# Designing a minibinder against an FHA domain-containing protein

The target is an FHA domain-containing protein from Gammaproteobacteria.

Target sequence: MRFTTMPKLVHSRDGQFIEDIELKEGRWLIGRRPECDIRVDDETVSGKHALLTATSSVYMEGLLDIHIEDKGSTNGTTVNGKKVKRHMLKHGEILKIGEHEFAMVDEATRGFETTTVVLPD

Starting binder sequence: SDAGLSPAQRKEKRQTRQLLMLLQVHYDIEQLPDEFDNVVDELRKAGELGAAEELKKRSDAIIDFLRAQLFIAVKAVEQ

Predicted structure:
């Protein structure tokens, strides 16, 4: 297996760390209601706000494809400040649900970080 | 640096880098459905139903084509 992935969401509010949420193959409902898999007890979050899914990649064995889908929320779902209906999350993106942020961390997919050593012109 | 790597290890490292580049293409392709669907929805709201359905049909076909090309590229790297 070429890749070994351990994706997670780093949950915070106003820059204050709340929890790490490790992702495995499956589905997670995000929302205010107690039946949600990722509960966010906040009036800015809909009862059943968004669905996060993690599925094995059809292209790269060992990776997970992580999708977020807004479920008709009142305040919307954004990724890096852009409102989305359905979006495939990648390492470094910030998912925002209400006043809460979820940073996508997947080090196995963190690509070649080219520090192109090109002196400023 | 590839110093100290066997030929097989160098190949695997190169293939991994190439696959990660293709993964970025995968992410880009998979943003397209939402972007096109937003425009399709705007056309429907404006009463442009014929244009909306034509855009949906064409965008679905283009996205499927790109997915097929990505699959071929990934398999070529794995050779």
């Amino acid at each position: 297996m070429r890749f070994t992935t351990m994706p997670k969401l780093v949950h915070s509010r106003d820059g204050q760390f709340i929890e790490d949420i490790e992702l495995k193959e499956g589905r997670w409902l995000i929302g205010r209601r107690p039946e949600c898999d990722i509960r966010v007890d906040d009036e800015t979050v809909s009862g059943k706000h968004a669905l996060l899914t993690a599925t094995s990649s059809v292209y790269m064995e060992g990776l997970l494809d992580i999708h977020i889908e807004d479920k008709g929320s009142t305040n919307g779902t954004t990724v890096n400040g852009k409102k989305v209906k359905r979006h495939m999350l990648k390492h470094g993106e910030i998912l925002k649900i209400g006043e809460h942020e979820f940073a996508m961390v997947d080090e196995a997919t963190r690509g070649f970080e080219t520090t192109t050593v090109v002196l400023p012109d | 640096s590839d110093a100290g790597l066997s030929p097989a290890q160098r190949k695997e490292k190169r293939q991994t880098r190439q696959l990660l580049m293709l993964l970025q293409v995968h992410y880009d392709i998979e943003q397209l459905p939402d972007e096109f669907d937003n425009v399709v929805d705007e056309l429907r709201k404006a009463g442009e139903l014929g244009a909306a359905e034509e855009l949906k049909k064409r965008s679905d076909a283009i996205i499927d084509f790109l997915r097929a090309q990505l699959f071929i590229a990934v398999k070529a790297v794995e050779q």

Nothing here is measured in the laboratory: all structures and effects on binding are computed predictions.

## 1. Q31V

Q: Is Q31V, in the binder's first helix, predicted to help or harm binding?

A: It helps, and this candidate becomes the incumbent, the design to beat. Gln31 rests against target His87 and hydrogen-bonds to it and to the Met88 backbone, whereas Val31 makes no lasting contact. Elsewhere, binder Glu35 gains a salt bridge to target Lys82, binder Phe71 meets target Val58, and binder Leu23 leaves target Leu63. The gains may outweigh the losses, but valine's own contacts do not explain the result.

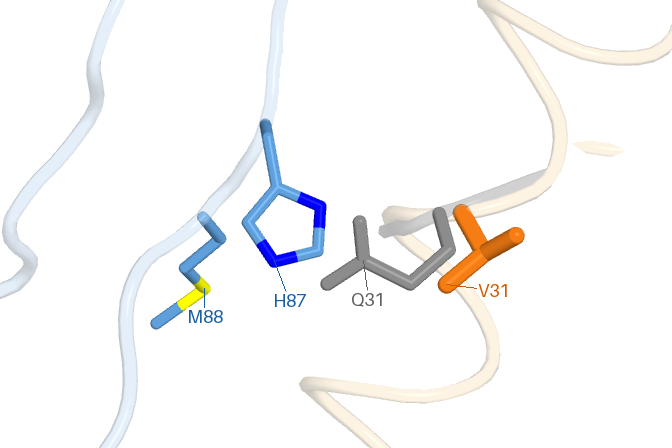
Q31V, with the old side chain gray, the new one orange, and target His87 and Met88 blue. Here and below, any dashes link polar atoms that lie close in one sampled model; only those that persist from model to model count as bonds in the text.

## 2. D34N

Q: Does D34N make this a weaker binder in the prediction?

A: Yes, weaker, so Asp34 stays. The aspartate lies against target Lys85 and hydrogen-bonds to the backbone of Lys85 and Arg86, while asparagine only grazes them. The side chains are similar in size, suggesting that negative charge matters beside this basic stretch.

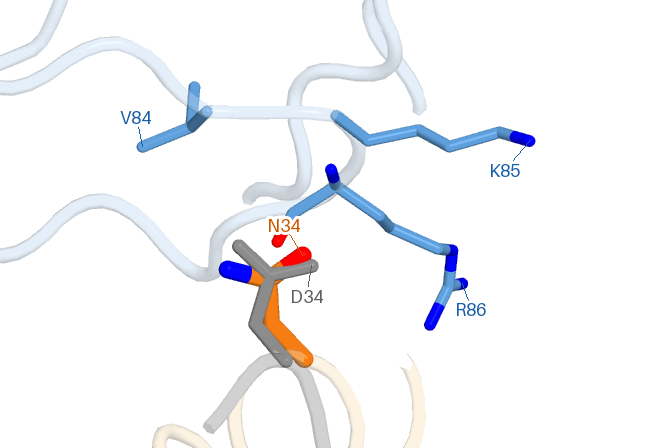
D34N beside target Val84, Lys85 and Arg86.

## 3. E30L

Q: Does E30L weaken or strengthen the modelled association?

A: It weakens it greatly and is dropped. Binder Glu30 leans on target Met88, in a strand. Leucine might seem a natural partner for methionine, yet this candidate cannot be placed reliably on the target, which leaves the cause open.

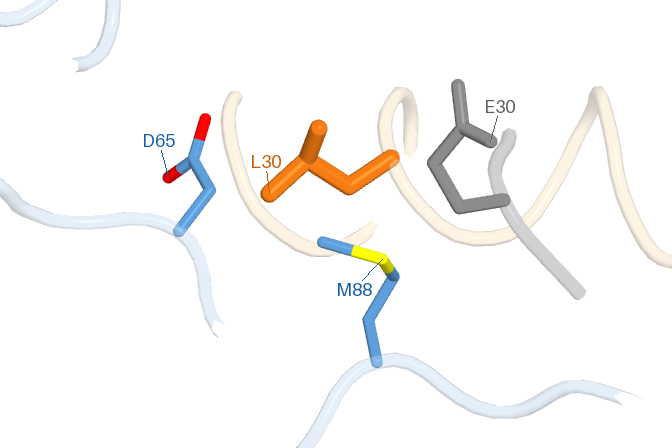
E30L near target Asp65 and Met88.

## 4. L20I

Q: Is L20I likely to hurt the interaction?

A: Yes, predicted binding falls sharply, and Leu20 stays. Leucine nestles against Phe3 and Thr109 in the target's loops. With isoleucine the binder shifts: its residues 20 and 23 meet target Phe112, and its Leu19 loses target Phe3. Both side chains are hydrophobic, so shape is the probable issue, as isoleucine branches closer to the backbone.

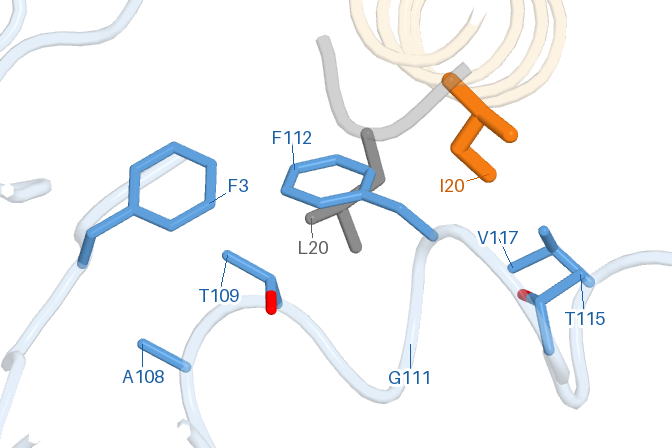
L20I among target Phe3, Thr109 and Phe112.

## 5. L23R

Q: Does L23R help or harm computed binding?

A: It helps, and joins Q31V in the incumbent. Leu23, in the first helix, touches target Met60 and Thr109. Arginine keeps both, reaches target Leu63, hydrogen-bonds to the Leu64 backbone and forms a salt bridge with Asp65. Its long stem and charged tip appear to suit a hydrophobic patch with an acidic edge. Binder Arg17 and Asp34 also gain contact with target Phe112 and Arg86 respectively, while binder Phe71 loses target Val58.

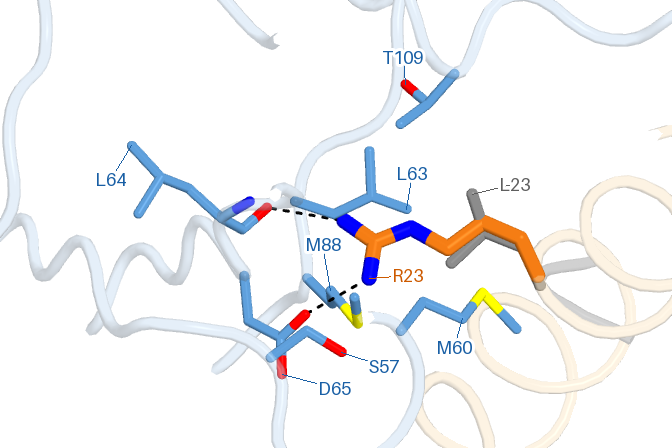
L23R with target Met60, Leu63, Leu64, Asp65 and Thr109.

## 6. K13R

Q: Is K13R expected to make the binder weaker?

A: No, binding is about the same, and the incumbent stands. Neither lysine nor arginine holds a lasting contact with the target from this first-helix position, and the replacement preserves the charge.

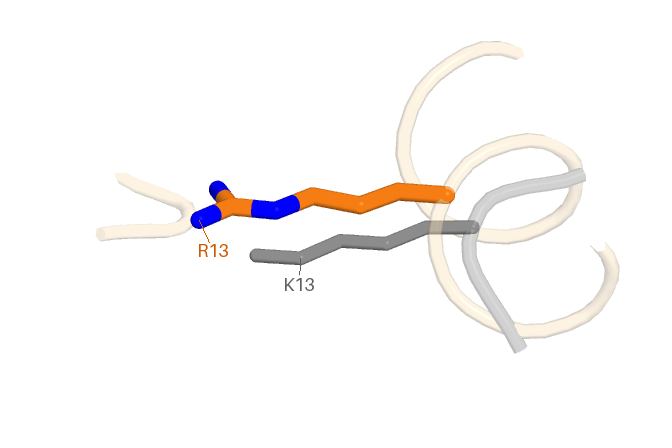
K13R, with no target residue near enough to draw.

## 7. R17Q

Q: Does R17Q weaken or strengthen the predicted association?

A: Neither to any real extent, so Arg17 remains. Arginine lies against target Phe112, which glutamine only brushes. That loop contact therefore seems to contribute little.

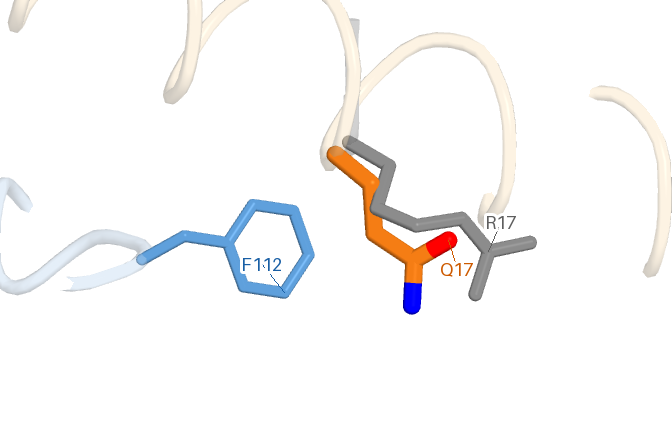
R17Q beside target Phe112.

## 8. L19V

Q: Would L19V be expected to hurt the interaction?

A: Yes, it hurts, and is not kept. Leu19 covers target Arg2 and Phe3, while the shorter valine touches Phe3 and Met60. Binder Glu12 also loses its backbone hydrogen bond to target Arg2. At target Tyr59, binder Val74 loses contact and binder Arg67 trades a backbone hydrogen bond for packing. Leucine's reach may help secure the target's N-terminal end.

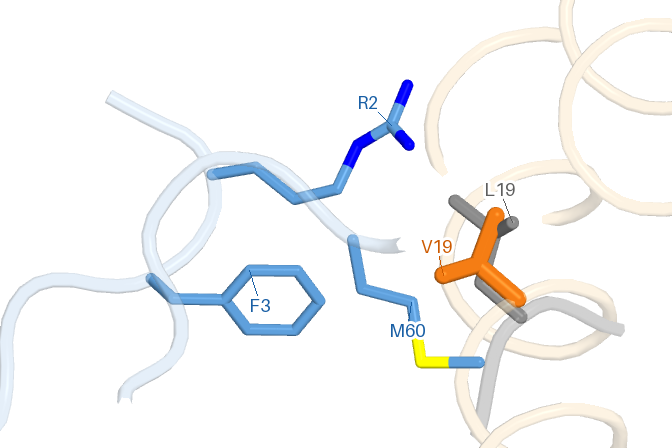
L19V with target Arg2, Phe3 and Met60.

## 9. D34N

Q: With Arg23 now in the binder, does D34N help or harm predicted binding?

A: It harms it again and is discarded. This time asparagine retains aspartate's hydrogen bonds to the backbone of target Lys85 and Arg86, but sits against Val84 instead of those basic residues. Lost charge is a plausible explanation for both attempts.

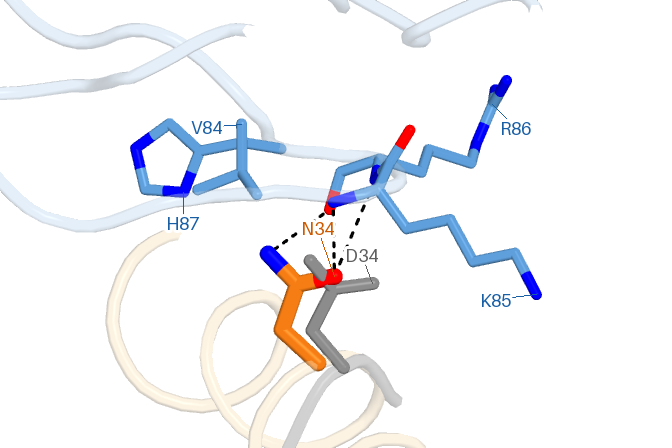
D34N near target Val84, Lys85, Arg86 and His87.

## 10. L20M and R23A

Q: Do L20M and R23A together give a weaker binder in the model?

A: Yes, far weaker, and neither is kept. Position 20 gives up target Phe3 and Thr109, and position 23 loses arginine's whole network, including target Asp65. Both new side chains settle on target Phe112 as the binder moves, and binder Glu12, Gln15 and Thr16 lose their hydrogen bonds to target Arg2. This candidate alone cannot divide the blame.

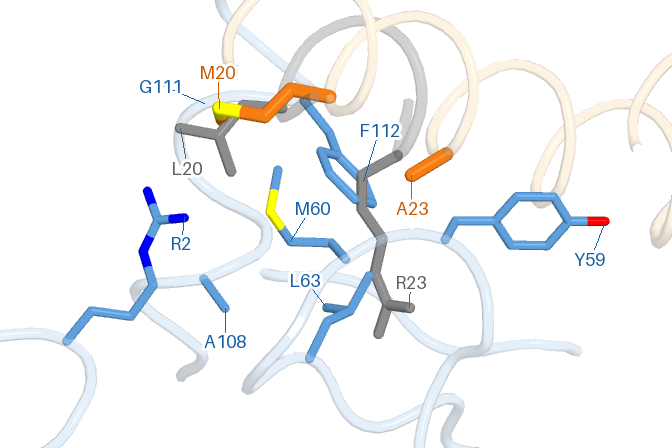
L20M and R23A with target Arg2, Met60, Leu63 and Phe112.

## 11. R23A

Q: Does R23A alone weaken or strengthen the computed association?

A: It weakens it severely, so Arg23 stays. Alanine touches target Met60 and Phe112 but cannot reproduce arginine's bonds to Leu64 and Asp65. The binder again shifts and loses those hydrogen bonds to target Arg2. Removing the long side chain is thus enough for a large loss, even without L20M.

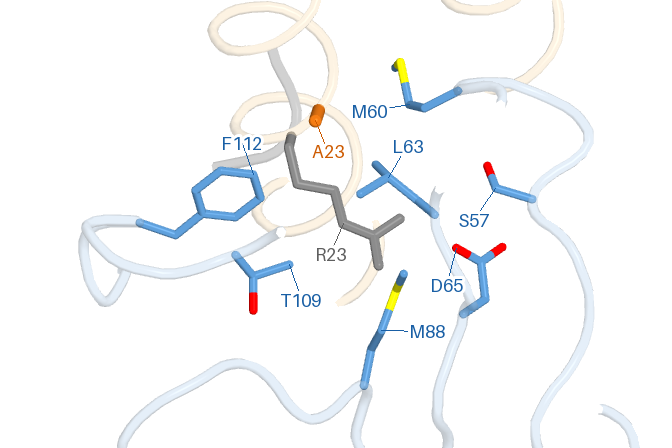
R23A among target Met60, Leu63, Asp65 and Phe112.

## 12. L20E

Q: Is L20E likely to hurt the interaction with the target?

A: Yes, the predicted loss is large, and the incumbent stands. No dependable binding arrangement emerges, so glutamate's contacts are unknown. A charged group is probably a poor substitute for leucine against target Phe3 and Thr109.

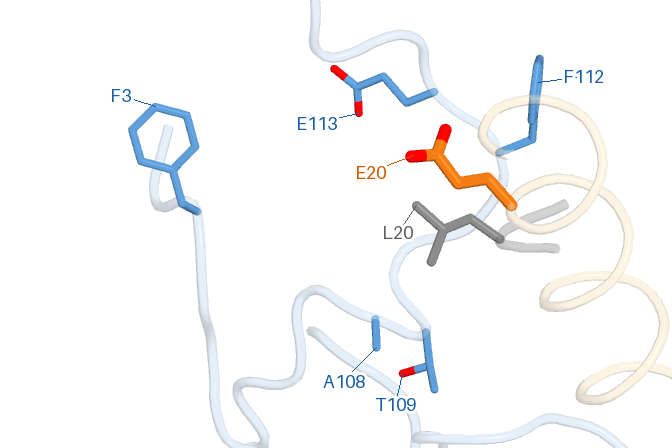
L20E near target Phe3, Thr109 and Glu113.

## 13. Q24N and D34L

Q: Do Q24N and D34L together help or harm modelled binding?

A: They harm it greatly, and both are dropped. In the incumbent, Gln24 only skims target Lys90 and Thr109, while Asp34 hydrogen-bonds to the target backbone at Lys85 and Arg86. The candidate has no trustworthy placement. The D34N results make D34L a suspect, but neither replacement is tested alone.

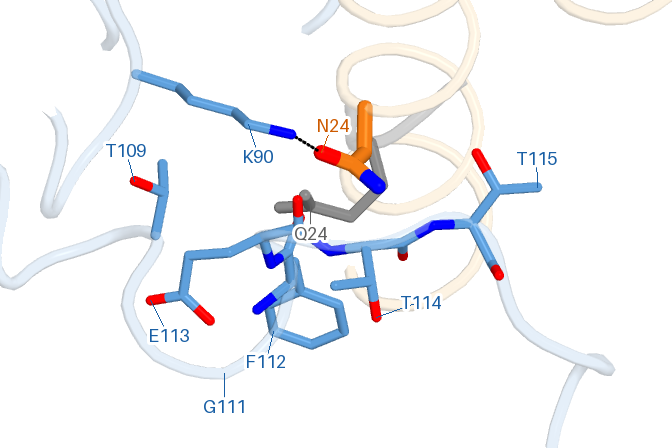
Q24N near target Lys90, Thr109 and Phe112.

## 14. L20N

Q: Does L20N make predicted binding weaker?

A: Yes, much weaker, and Leu20 is retained. Asparagine leaves target Phe3 and Thr109 to lie against Phe112 and hydrogen-bond to its backbone. The binder is displaced, and its Glu12, Gln15 and Thr16 lose their bonds to target Arg2. A new hydrogen bond apparently cannot make up for leucine's fit.

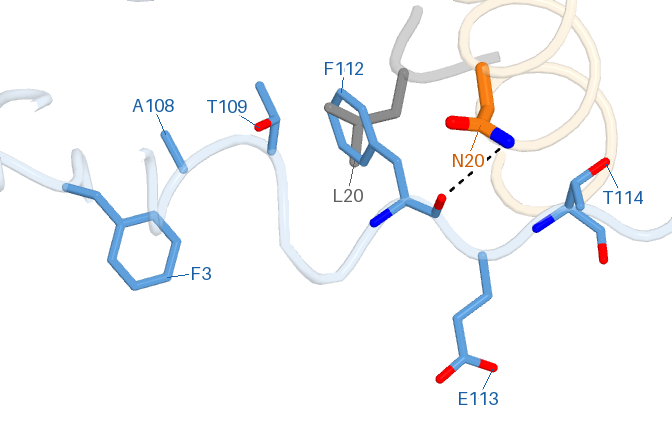
L20N with target Phe3, Thr109 and Phe112.

## 15. R23H and D34N

Q: Does combining R23H with D34N weaken or strengthen the modelled association?

A: It weakens it greatly, so neither carries forward. His23 still touches target Met60, Leu63 and Thr109 but lacks the bonds to Leu64 and Asp65. Binder Asn34 keeps only its hydrogen bond to the target's Lys85 backbone. New hydrogen bonds from binder His26 to target Asp65, and from binder Tyr27 to target His87 and Glu93, do not compensate. Both replacements may contribute.

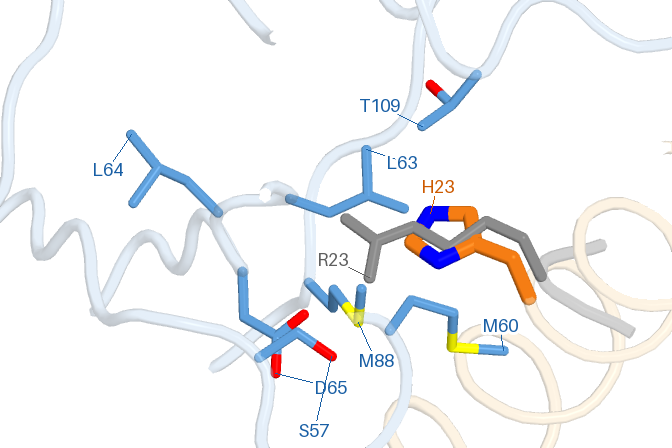
R23H beside target Met60, Leu63, Asp65 and Thr109.

## 16. R23I and V31A

Q: Are R23I and V31A together likely to hurt the interaction?

A: Yes, it is predicted to suffer badly, and the incumbent stays. Ile23 keeps target Met60 and Leu63 but loses Thr109, Leu64 and Asp65. Binder Arg17 leaves target Phe112, while binder His26 gains a hydrogen bond to target Asp65. Since binder Ala31, like valine, has no lasting contact, losing arginine is the likelier cause, though it is not isolated.

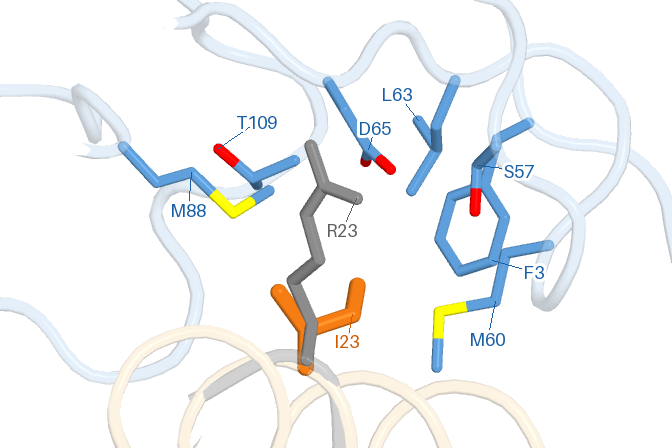
R23I among target Met60, Leu63, Asp65 and Thr109.

## 17. H26Q and V31R

Q: Do H26Q and V31R together help or harm predicted binding?

A: They help, and both enter the incumbent. Gln26 preserves histidine's packing against target Tyr59 and Met88 and adds a hydrogen bond to Asp65. Where valine had no stable partner, Arg31 restores the original glutamine's contacts with target His87 and the Met88 backbone, and adds a salt bridge to Glu93. Binder Gln24 also bonds to the target's Thr109 backbone, and binder Asp34 meets target Val84. Pairing with the acidic residues plausibly helps, but neither replacement can be credited separately.

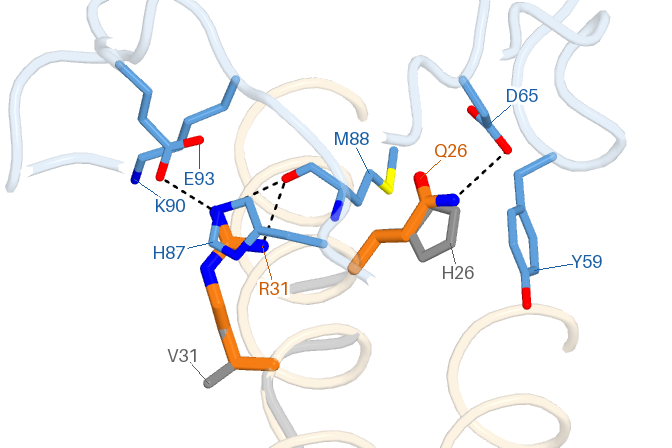
H26Q and V31R with target Tyr59, Asp65, His87, Met88 and Glu93.

## The final design

The best design carries L23R, H26Q and Q31R, and is predicted to bind far better than the starting binder, with a confidently modelled interface.

Final sequence: SDAGLSPAQRKEKRQTRQLLMLRQVQYDIERLPDEFDNVVDELRKAGELGAAEELKKRSDAIIDFLRAQLFIAVKAVEQ

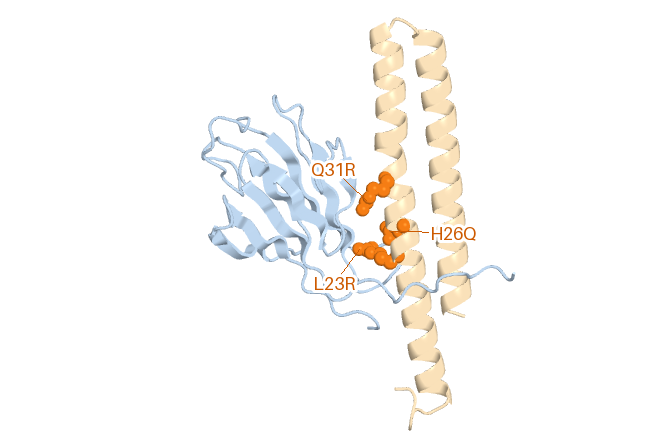
The final complex, with the target pale blue, the binder pale orange, and side chains that differ from the start as orange spheres.

## What this target wants

The predictions favor a first helix that combines close hydrophobic fit with well-placed charges. Binder positions 19 and 20 prefer leucine against target Phe3. Position 23 prefers arginine, reaching past target Met60 and Leu63 to Asp65. Position 30 favors glutamate over leucine beside target Met88, and position 34 favors aspartate beside target Lys85 and Arg86. Binder Gln26 and Arg31 are favored as a pair, engaging target Asp65 and Glu93.

Around these, binder Glu12, Gln15 and Thr16 hydrogen-bond to target Arg2, binder Tyr27 lies against target Met88 and Lys90, and the second helix's Leu70, Phe71 and Val74 cover target Tyr59, although no candidate varies these positions. Binder positions 13 and 17 tolerate the replacements tried.

The predictions argue against shortening the binder's Leu19 or Arg23, neutralizing its Asp34, or exchanging its Leu20 for a polar residue or even isoleucine. Arrangements that draw binder positions 20 and 23 onto target Phe112 consistently fare poorly.